What can a nanobody do with a tryptophan that a helix offers at the binding site? That residue is Trp11 of the target, a DUF3775 domain-containing protein from Ectothiorhodospiraceae. Around it lie the target's His15, Val50, Val51 and Leu55, which are largely nonpolar, and a strongly acidic fringe: Glu54 and Glu61 on helices, and Glu127, Asp128 and Asp129 in a loop near the chain's end. A binder here has to satisfy both greasy and negatively charged neighbors.

No binding was measured for any design here: the structures and the outcomes alike are computed predictions.

Target sequence: MLQISPNLVCWFISHVREFHAQEDVMLPDEPDHQNETWIDEALEEHADNVVYLELKNTVEELEPELQANMVALMWLGRGDYSEDEWDLALEEAKSNWTPRTADYLLATPMGADYLAEGLAMLGHSCEDD

Which binder meets this surface first? It is a nanobody whose three binding loops, CDR1, CDR2 and CDR3, all reach the target. Residues are numbered sequentially along each chain as shown. Each variant below is compared with the incumbent, the best design so far.

Starting nanobody: QVQLVESGGGPVEAGGSLRLSCAASGRTYSIYLMAWFRQAPGKEREFLSVLKVALDRTSIADSVKGRFTMSRDPAKITVYLQMNGLKPEDTAVYYCAALRRILLTLSRDEEDYYDWGQGTQVTVSS

Structure prediction before any mutation:
């Protein structure tokens, strides 16, 4: 079962789209949760970006288990797992959690779309009507 | 865009309590801050409180600290202003406002807010 509030994930999605749409934001093409060199390059480029810093701080205030929920949602929406495999995706995300998880989520170019799709696969929508 | 509708105003006797509500609709997940302001007759609009939506963090003006509390419905973007110990000086039109751009600080400046409700009248009698 999804443990993180869908409302918080929807909020994150909306503002990640804001971050990615900024003219000076350049993201790597193939992000990797476990590739710290890739994460370091993304972090250095955005160290002074106000939207990036606020989103990162928000995610980092969550318990690691909730951060792993976001990663598993993204993997689900990316197509790495089917909705029947939610528990498997979540356990894998928990096992691979690092303190760089916020950076991974923010640096993933399609991350907002993947999160939205993952939520939809679990029966949640970010649409307001 | 975002639409805001305040409710819960009305007449109240001094020392009484009211709870104002502000319901947000439209693209509500784009909201970063929700705030309460008020404007008494003949005075400038005054900041009362602000809430950062993501983690329900609030800040409140010193002038109403201890009497007013801002909170949010955990299930949706509806914010509340609980007003206790009301005084005739609290008589004003109360406004809800939203900011959809991320800032590093909780803005108290009305000029940073672009989305406003119509306001709800609170009248505190002696």
């Amino acid at each position: 079962m999804l443990q993180i509030s869908p409302n918080l994930v929807c909020w994150f999605i909306s503002h990640v789209r804001e971050f990615h749409a900024q003219e000076d934001v350049m993201l790597p093409d193939e992000p990797d949760h476990q590739n710290e060199t890739w994460i370091d390059e993304a972090l250095e480029e955005h160290a002074d970006n106000v939207v990036y810093l606020e989103l990162k701080n928000t995610v980092e205030e969550l318990e690691p288990e909730l951060q792993a929920n976001m990663v598993a949602l993204m993997w689900l929406g990316r197509g790495d797992y089917s909705e029947d495999e939610w528990d498997l995706a979540l356990e894998e995300a928990k096992s691979n959690w690092t303190p760089r998880t916020a950076d991974y989520l923010l640096a993933t170019p399609m991350g907002a779309d993947y999160l939205a799709e993952g939520l939809a696969m679990l029966g949640h929508s970010c649409e307001d009507d | 865009q975002v639409q805001l509708v305040e409710s819960g105003g009305g007449p109240v006797e001094a020392g009484g309590s009211l709870r104002l509500s502000c319901a947000a609709s439209g693209r509500t997940y784009s909201i970063y801050l929700m705030a309460w302001f008020r404007q008494a007759p003949g005075k400038e609009r005054e900041f009362l409180s602000v809430l950062k939506v993501a983690l329900d963090r609030t800040s409140i003006a010193d002038s109403v600290k201890g009497r007013f509390t801002m909170s949010r419905d955990p299930a949706k973007i509806t914010v509340y202003l609980q007003m206790n110990g009301l005084k005739p000086e609290d008589t004003a039109v109360y406004y809800c406002a939203a900011l959809r751009r991320i800032l590093l600080t909780l803005s108290r400046d009305e000029e940073d807010y672009y989305d406003w409700g119509q306001g709800t009248q609170v009248t505190v009698s002696s």

R100T, in CDR3

What happens when a long, positively charged side chain at the edge of the interface becomes a short, neutral one? In the starting design, the binder's Arg100 makes only slight contact with the target's His15 and Glu18.

Result: The variant is predicted to bind better, and R100T is carried into the incumbent. Thr100 has the same faint contact with His15 and Glu18, so the contacts don't explain the gain.

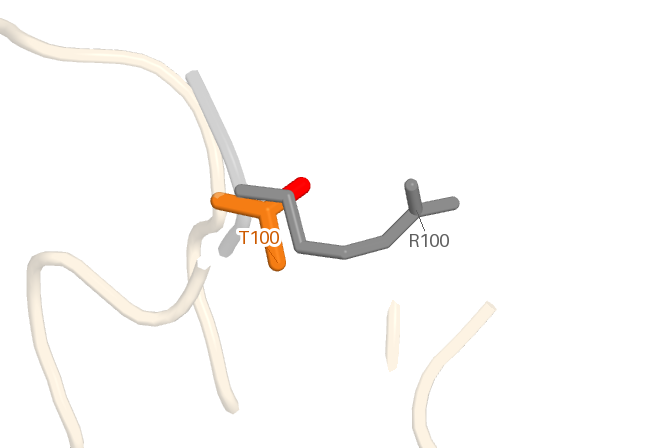
Close-up of R100T, with the old side chain in gray and the new one in orange; target residues would be blue, but none is close enough to be drawn. Throughout, dashed lines are the polar contacts of just the one model drawn; the discussion ignores those that don't recur across predictions.

I31V, in CDR1

Does trimming one carbon from a nonpolar side chain matter here? The binder's Ile31 meets the target through its backbone, which hydrogen-bonds to Trp11.

Result: The edit is predicted to be tolerated, with binding about the same, and the incumbent stays as it is. Val31 keeps the backbone hydrogen bond to the target's Trp11. Since that bond doesn't use the side chain, a small change of size probably has little to disturb.

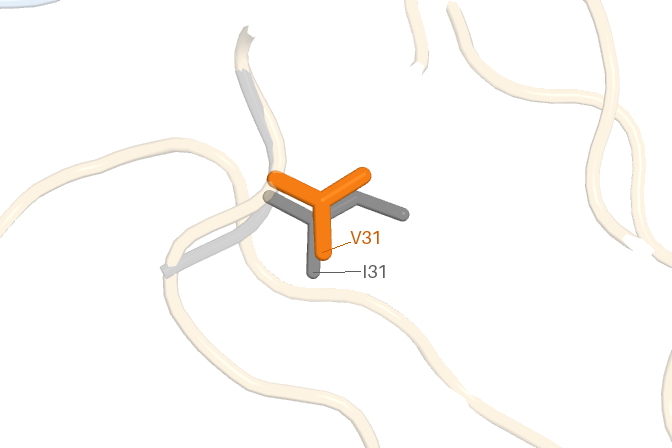
Close-up of I31V; no target residue is close enough to be drawn.

T28Y, in CDR1

Can a large aromatic ring do more than a small polar side chain beside the target's acidic loop? The binder's Thr28 hydrogen-bonds to the target's Asp128.

Result: Predicted binding is weaker, and the edit is dropped. Tyr28 loses the hydrogen bond and only grazes Asp128 and Asp129, while the neighboring Tyr29 of the binder gives up its own contact with Asp128. A likely reason is that the bulky ring brings no positive charge to offer these acids.

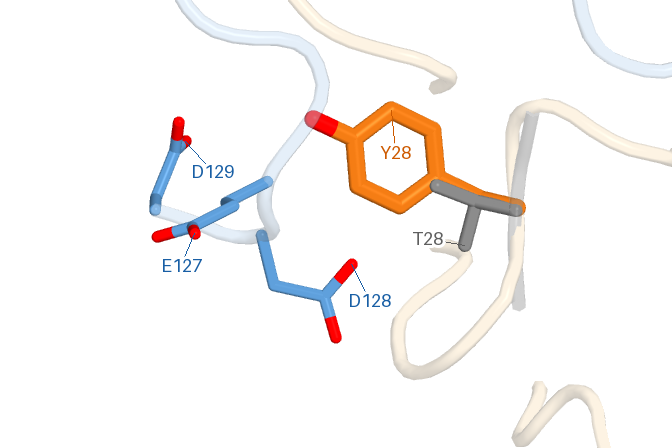
Close-up of T28Y, with the target's Glu127, Asp128 and Asp129 drawn.

I102E, in CDR3

What if the nonpolar residue at the heart of CDR3's contact becomes an acid? The binder's Ile102 rests against the target's His15, Val50, Val51, Glu54 and Leu55.

Result: The edit is predicted to be severely damaging, and the incumbent is unchanged. The modelling no longer settles on a reliable placement for the complex, so no new contacts can be read. Glu102 would probably put a negative charge among nonpolar residues and close to the target's own Glu54.

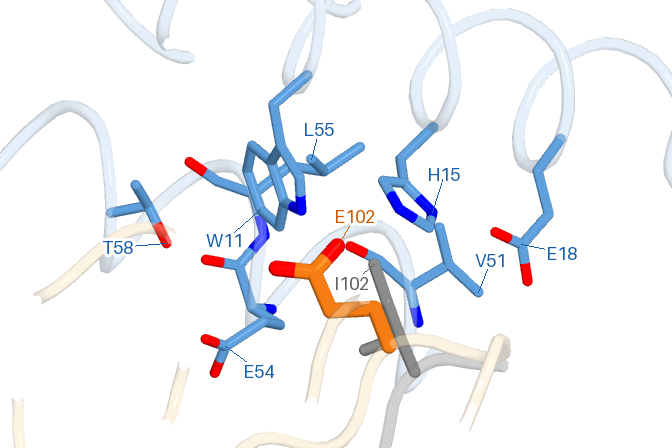
Close-up of I102E, the variant laid onto the earlier design's pose, with the target's Trp11, His15, Glu18, Val51, Glu54, Leu55 and Thr58 drawn.

Y32H, in CDR1

Is a full tyrosine needed next to the target's Glu54, or will a smaller aromatic ring serve? In the incumbent, the binder's Tyr32 lies against Glu54.

Result: The edit is predicted to stabilize the complex, and Y32H joins the incumbent. His32 still lies against the target's Glu54, and the binder's Leu104 now touches that glutamate too. Perhaps the smaller ring leaves room for the leucine to come closer.

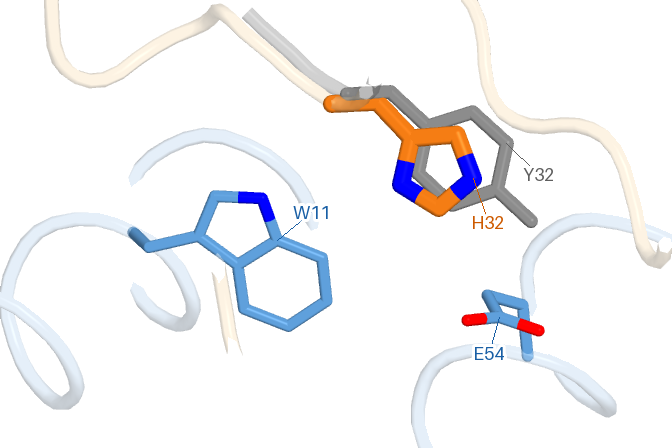
Close-up of Y32H, with the target's Trp11 and Glu54 drawn.

L55K, in CDR2

With two glutamates nearby, would a lysine do better than a leucine? The binder's Leu55 makes nonpolar contact with the target's Thr58 and Glu61.

Result: Despite its new charge pairs, the variant is predicted to bind worse, and the incumbent keeps its leucine. Lys55 forms salt bridges with the target's Glu54 and Glu61 and still touches Thr58 and Glu61. The likely lesson is that the charge gained doesn't repay the nonpolar side chain given up.

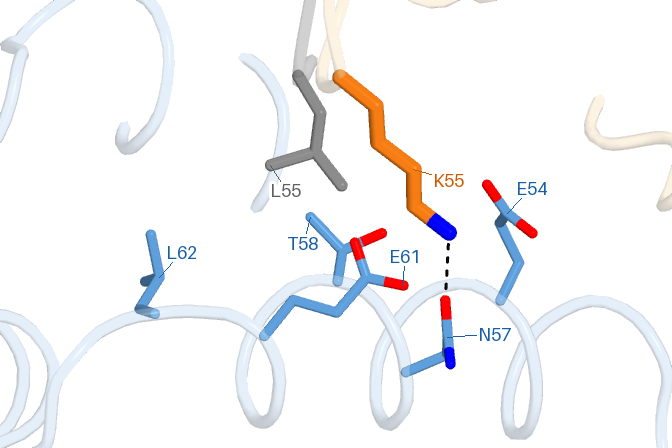
Close-up of L55K, with the target's Glu54, Asn57, Thr58, Glu61 and Leu62 drawn.

I102K, in CDR3

If the charge placed at position 102 is positive rather than negative, does the target's nearby Glu54 make it welcome? The binder's Ile102 now touches the target's His15, Val50, Val51 and Glu54.

Result: The complex is predicted to be strongly destabilized, so the edit isn't kept. Again the model finds no dependable arrangement of the two proteins, and contacts for Lys102 can't be given. Both charged side chains tried here fare very badly, which suggests that the cost lies in placing charge of either sign among nonpolar neighbors.

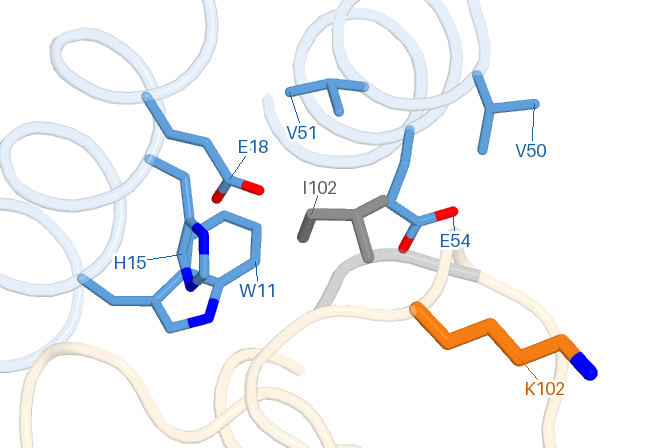
Close-up of I102K, the variant laid onto the earlier design's pose, with the target's Trp11, His15, Glu18, Val50, Val51 and Glu54 drawn.

I102L, in CDR3

Does the shape of the nonpolar side chain at position 102 matter, when size and polarity barely change? The binder's Ile102 still sits against the target's His15, Val50, Val51 and Glu54.

Result: This edit is predicted to be advantageous, and Leu102 enters the incumbent. It touches the target's Trp11, His15, Val51, Glu54 and Leu55, exchanging Val50 for the tryptophan and a leucine. The binder's Lys52 also gains a hydrogen bond to the target's Thr58. Leucine, branched farther from the backbone than isoleucine, probably suits these nonpolar neighbors better.

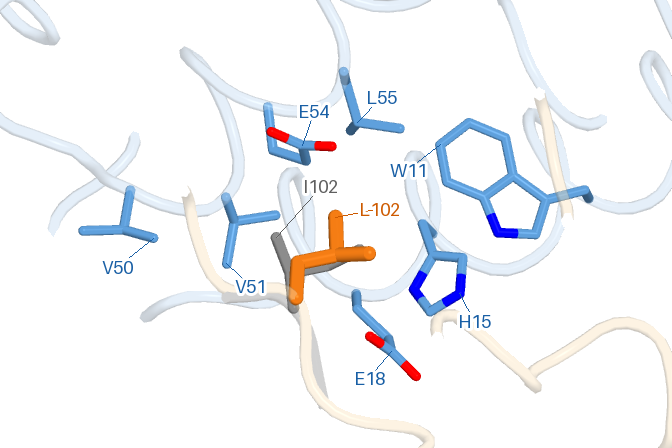
Close-up of I102L, with the target's Trp11, His15, Glu18, Val50, Val51, Glu54 and Leu55 drawn.

L55H, in CDR2

Can histidine, able to hydrogen-bond, improve on leucine at position 55? The binder's Leu55 again covers the target's Thr58 and Glu61.

Result: Predicted binding is much weaker, and the incumbent stands. Yet His55 appears well occupied: its side chain hydrogen-bonds to the backbone of the target's Thr58 and to Glu61, and it also touches Thr58, Glu61 and Leu62. As with lysine, more polar contacts come with a worse outcome, so the site probably favors a nonpolar side chain.

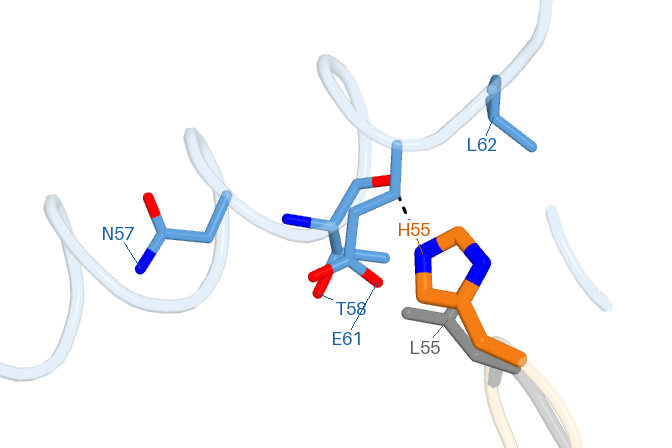
Close-up of L55H, with the target's Asn57, Thr58, Glu61 and Leu62 drawn.

Y29R, in CDR1

Would an arginine, close to the target's acidic loop, outdo a tyrosine? The binder's Tyr29 hydrogen-bonds to the target's Asn7 and lies against Asn7, Cys10 and Cys126.

Result: The variant is predicted to bind worse, and Tyr29 stays. Arg29 forms salt bridges with the target's Asp128 and Asp129 and keeps touching Cys10 and Cys126, but its contacts with Asn7 are gone. An aromatic ring probably suits this patch better than a flexible charged chain, even with acids in reach.

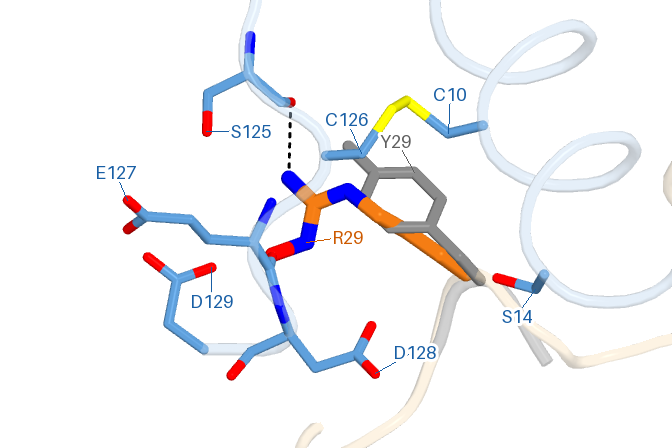
Close-up of Y29R, with the target's Cys10, Ser14, Ser125, Cys126, Glu127, Asp128 and Asp129 drawn.

T28K, in CDR1

What does a positive charge do one position earlier, at residue 28? In the current incumbent, the binder's Thr28 has no lasting contact with the target.

Result: Predicted binding is stronger, and T28K is carried forward. Lys28 forms a salt bridge with the target's Asp129 and lies against it. The binder's Ser25 now touches Asp129 as well, and Gly26 forms a backbone-to-backbone hydrogen bond with it. Tyr29 loses its hydrogen bond to the target's Asn7, but the exchange comes out ahead. The opposite charges of lysine and aspartate are the likely reason.

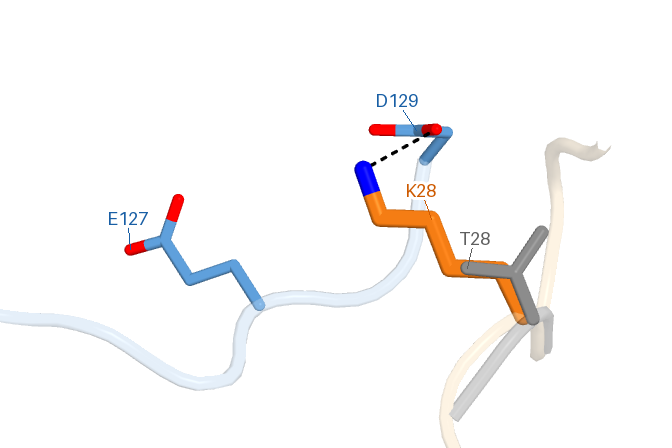
Close-up of T28K, with the target's Glu127 and Asp129 drawn.

R57S, in CDR2

How much is a salt bridge worth at position 57? The binder's Arg57 makes one with the target's Glu61, and serine can't replace it.

Result: Binding is predicted to be about the same, so the incumbent remains as it was. Ser57 has no lasting contact with the target. The lost charge pair probably contributes little on balance.

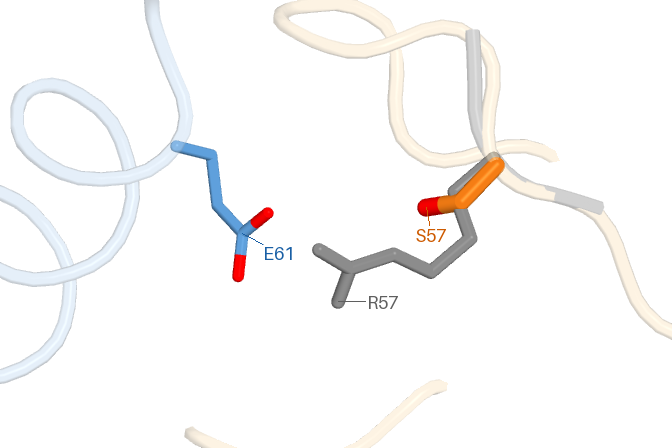
Close-up of R57S, with the target's Glu61 drawn.

R57K, in CDR2

And if the charge at position 57 is kept, but on a different side chain? The starting point is the same: the binder's Arg57 in a salt bridge with the target's Glu61.

Result: The edit is predicted to be neutral, and Arg57 stays in the incumbent. Lys57 keeps the salt bridge to Glu61. Since serine also leaves the outcome about unchanged, this position seems undemanding.

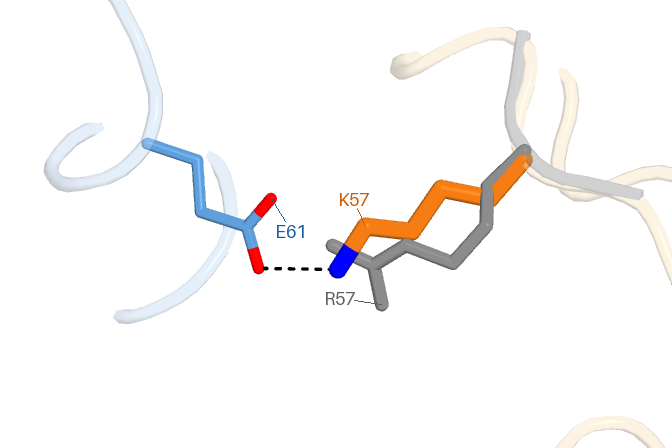
Close-up of R57K, with the target's Glu61 drawn.

R27K, in CDR1

Does it matter which positively charged residue sits at position 27? The binder's Arg27 lies against the target's Asp128.

Result: Hardly at all, by this prediction: the complex is about as stable as before, and the incumbent doesn't change. Lys27 lies against Asp128 as arginine did. Both side chains carry a positive charge, which probably explains why one can stand in for the other.

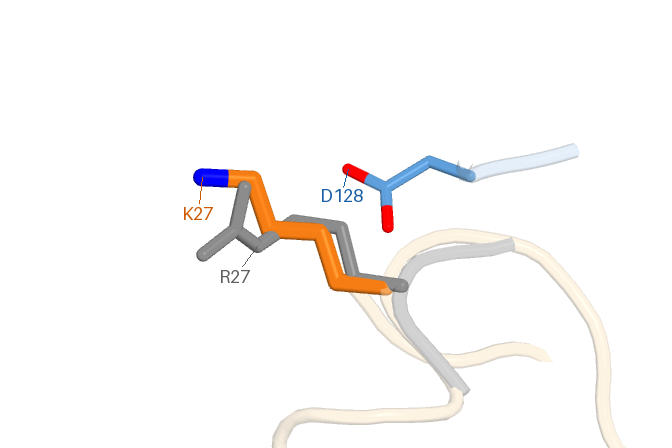
Close-up of R27K, with the target's Asp128 drawn.

L104I, in CDR3

Is isoleucine as good as leucine at position 104? The binder's Leu104 rests against the target's Val50, Leu53 and Glu54.

Result: The edit is predicted to be damaging, and it isn't kept. Ile104 retains only a light touch on Glu54. Elsewhere in the binder, Arg27 loses its contact with the target's Asp128, and Lys52 its hydrogen bond to Thr58. The two side chains are equally greasy and similar in size, so shape is the likelier culprit.

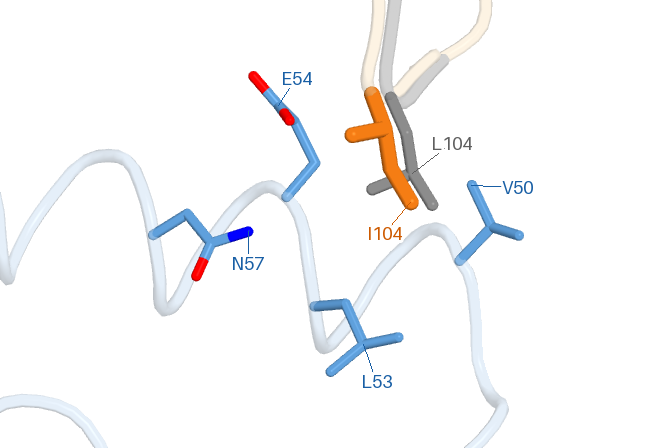
Close-up of L104I, with the target's Val50, Leu53, Glu54 and Asn57 drawn.

L104T, in CDR3

What if position 104 takes a shorter, more polar side chain? The same contacts are at stake: the binder's Leu104 against the target's Val50, Leu53 and Glu54.

Result: The variant is predicted to destabilize the complex, and Leu104 remains. Thr104 only brushes Glu54. The binder's Thr105 gains a hydrogen bond to that glutamate, which evidently isn't enough. Threonine is probably too short and too polar to replace leucine's nonpolar contact.

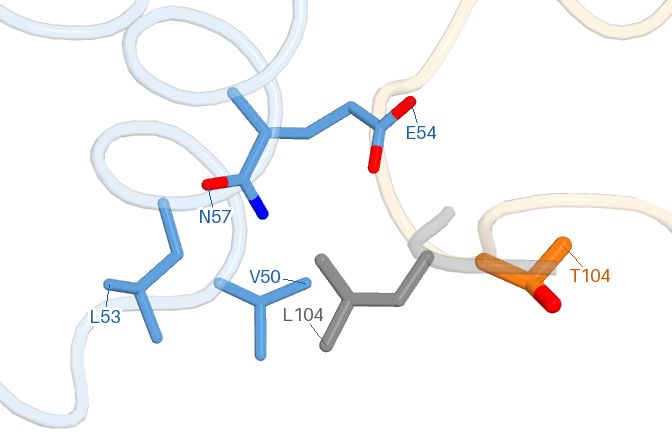
Close-up of L104T, with the target's Val50, Leu53, Glu54 and Asn57 drawn.

S30V, in CDR1

Can a residue that bonds through its backbone accept a different side chain? The binder's Ser30 makes a backbone hydrogen bond to the target's His15.

Result: The prediction is a large loss of binding, and the serine is retained. No trustworthy placement of the complex emerges, so the fate of the hydrogen bond is unknown. Valine is bulkier and less polar than serine, and this spot may accept neither change, but the contacts can't settle the matter.

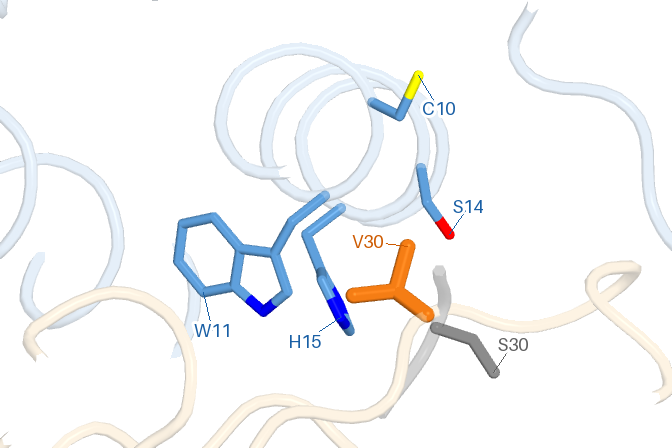
Close-up of S30V, the variant laid onto the earlier design's pose, with the target's Cys10, Trp11, Ser14 and His15 drawn.

R27L, in CDR1

If lysine can replace arginine at position 27, can a side chain with no charge? The binder's Arg27 lies against the target's Asp128.

Result: The variant is predicted to bind worse, and the incumbent keeps Arg27. Leu27 still touches Asp128, and the binder's Tyr29 even regains a hydrogen bond to the target's Asn7. What is missing is the positive charge beside an acid, probably the feature that arginine and lysine share to good effect.

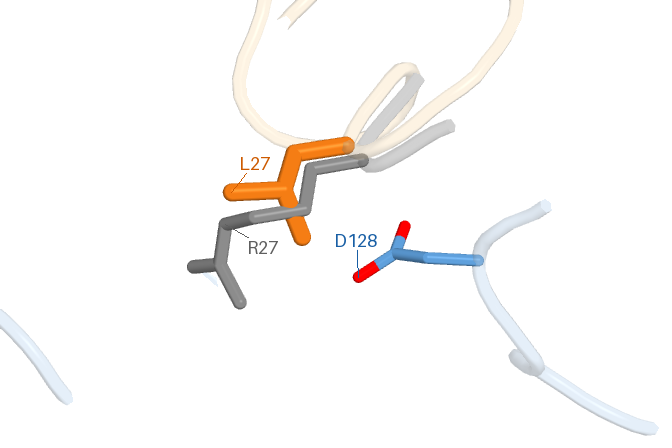
Close-up of R27L, with the target's Asp128 drawn.

The final design

Which design ends as the best? It is the one reached with T28K, carrying R100T + Y32H + I102L + T28K, and it is predicted to bind far better than the starting nanobody. Each of the four edits brought a predicted gain when added singly to the incumbent of its moment.

Final nanobody: QVQLVESGGGPVEAGGSLRLSCAASGRKYSIHLMAWFRQAPGKEREFLSVLKVALDRTSIADSVKGRFTMSRDPAKITVYLQMNGLKPEDTAVYYCAALTRLLLTLSRDEEDYYDWGQGTQVTVSS

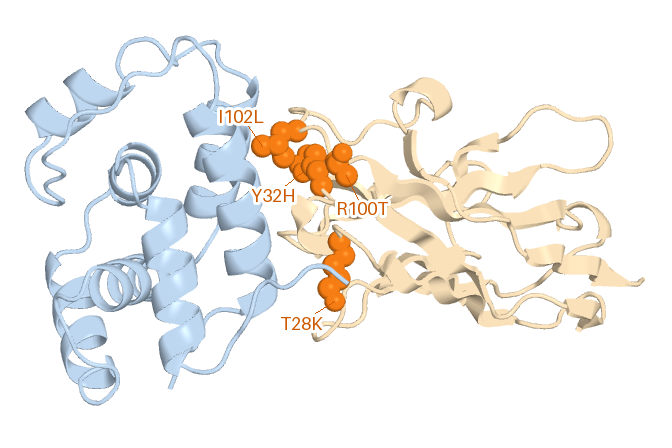
The whole final complex, with the target in pale blue, the binder in pale orange, and the side chains that differ from the start as orange spheres.

What does this target want from a binder?

At its center, the predictions favor nonpolar side chains of the right shape. Position 102 of the binder, facing the target's Trp11, His15, Val51, Glu54 and Leu55, favors leucine over isoleucine, and charge of either sign there is best avoided. Position 104 also favors leucine, against Val50, Leu53 and Glu54; isoleucine and threonine both cost binding. Position 55 favors leucine against Thr58 and Glu61, even though lysine and histidine make more polar contacts.

At the acidic loop, the predictions favor positive charge, but only in certain places. Lysine at position 28 pairs with the target's Asp129, and arginine or lysine at position 27 suits Asp128. Position 29 instead favors tyrosine, beside Asn7, Cys10 and Cys126, over an arginine that reaches the same acids.

Elsewhere in CDR1, histidine is favored over tyrosine at position 32, next to Glu54. Serine at position 30 is best left alone, at least as far as valine shows, while position 31 accepts valine or isoleucine. Position 57 is forgiving, with or without its salt bridge to Glu61. Threonine is favored over arginine at position 100, for reasons the contacts leave open.

The broader lesson is that a new salt bridge or hydrogen bond isn't a gain in itself. In these predictions, it helps where it costs little, and fails where it displaces a nonpolar or aromatic side chain that the target already suits.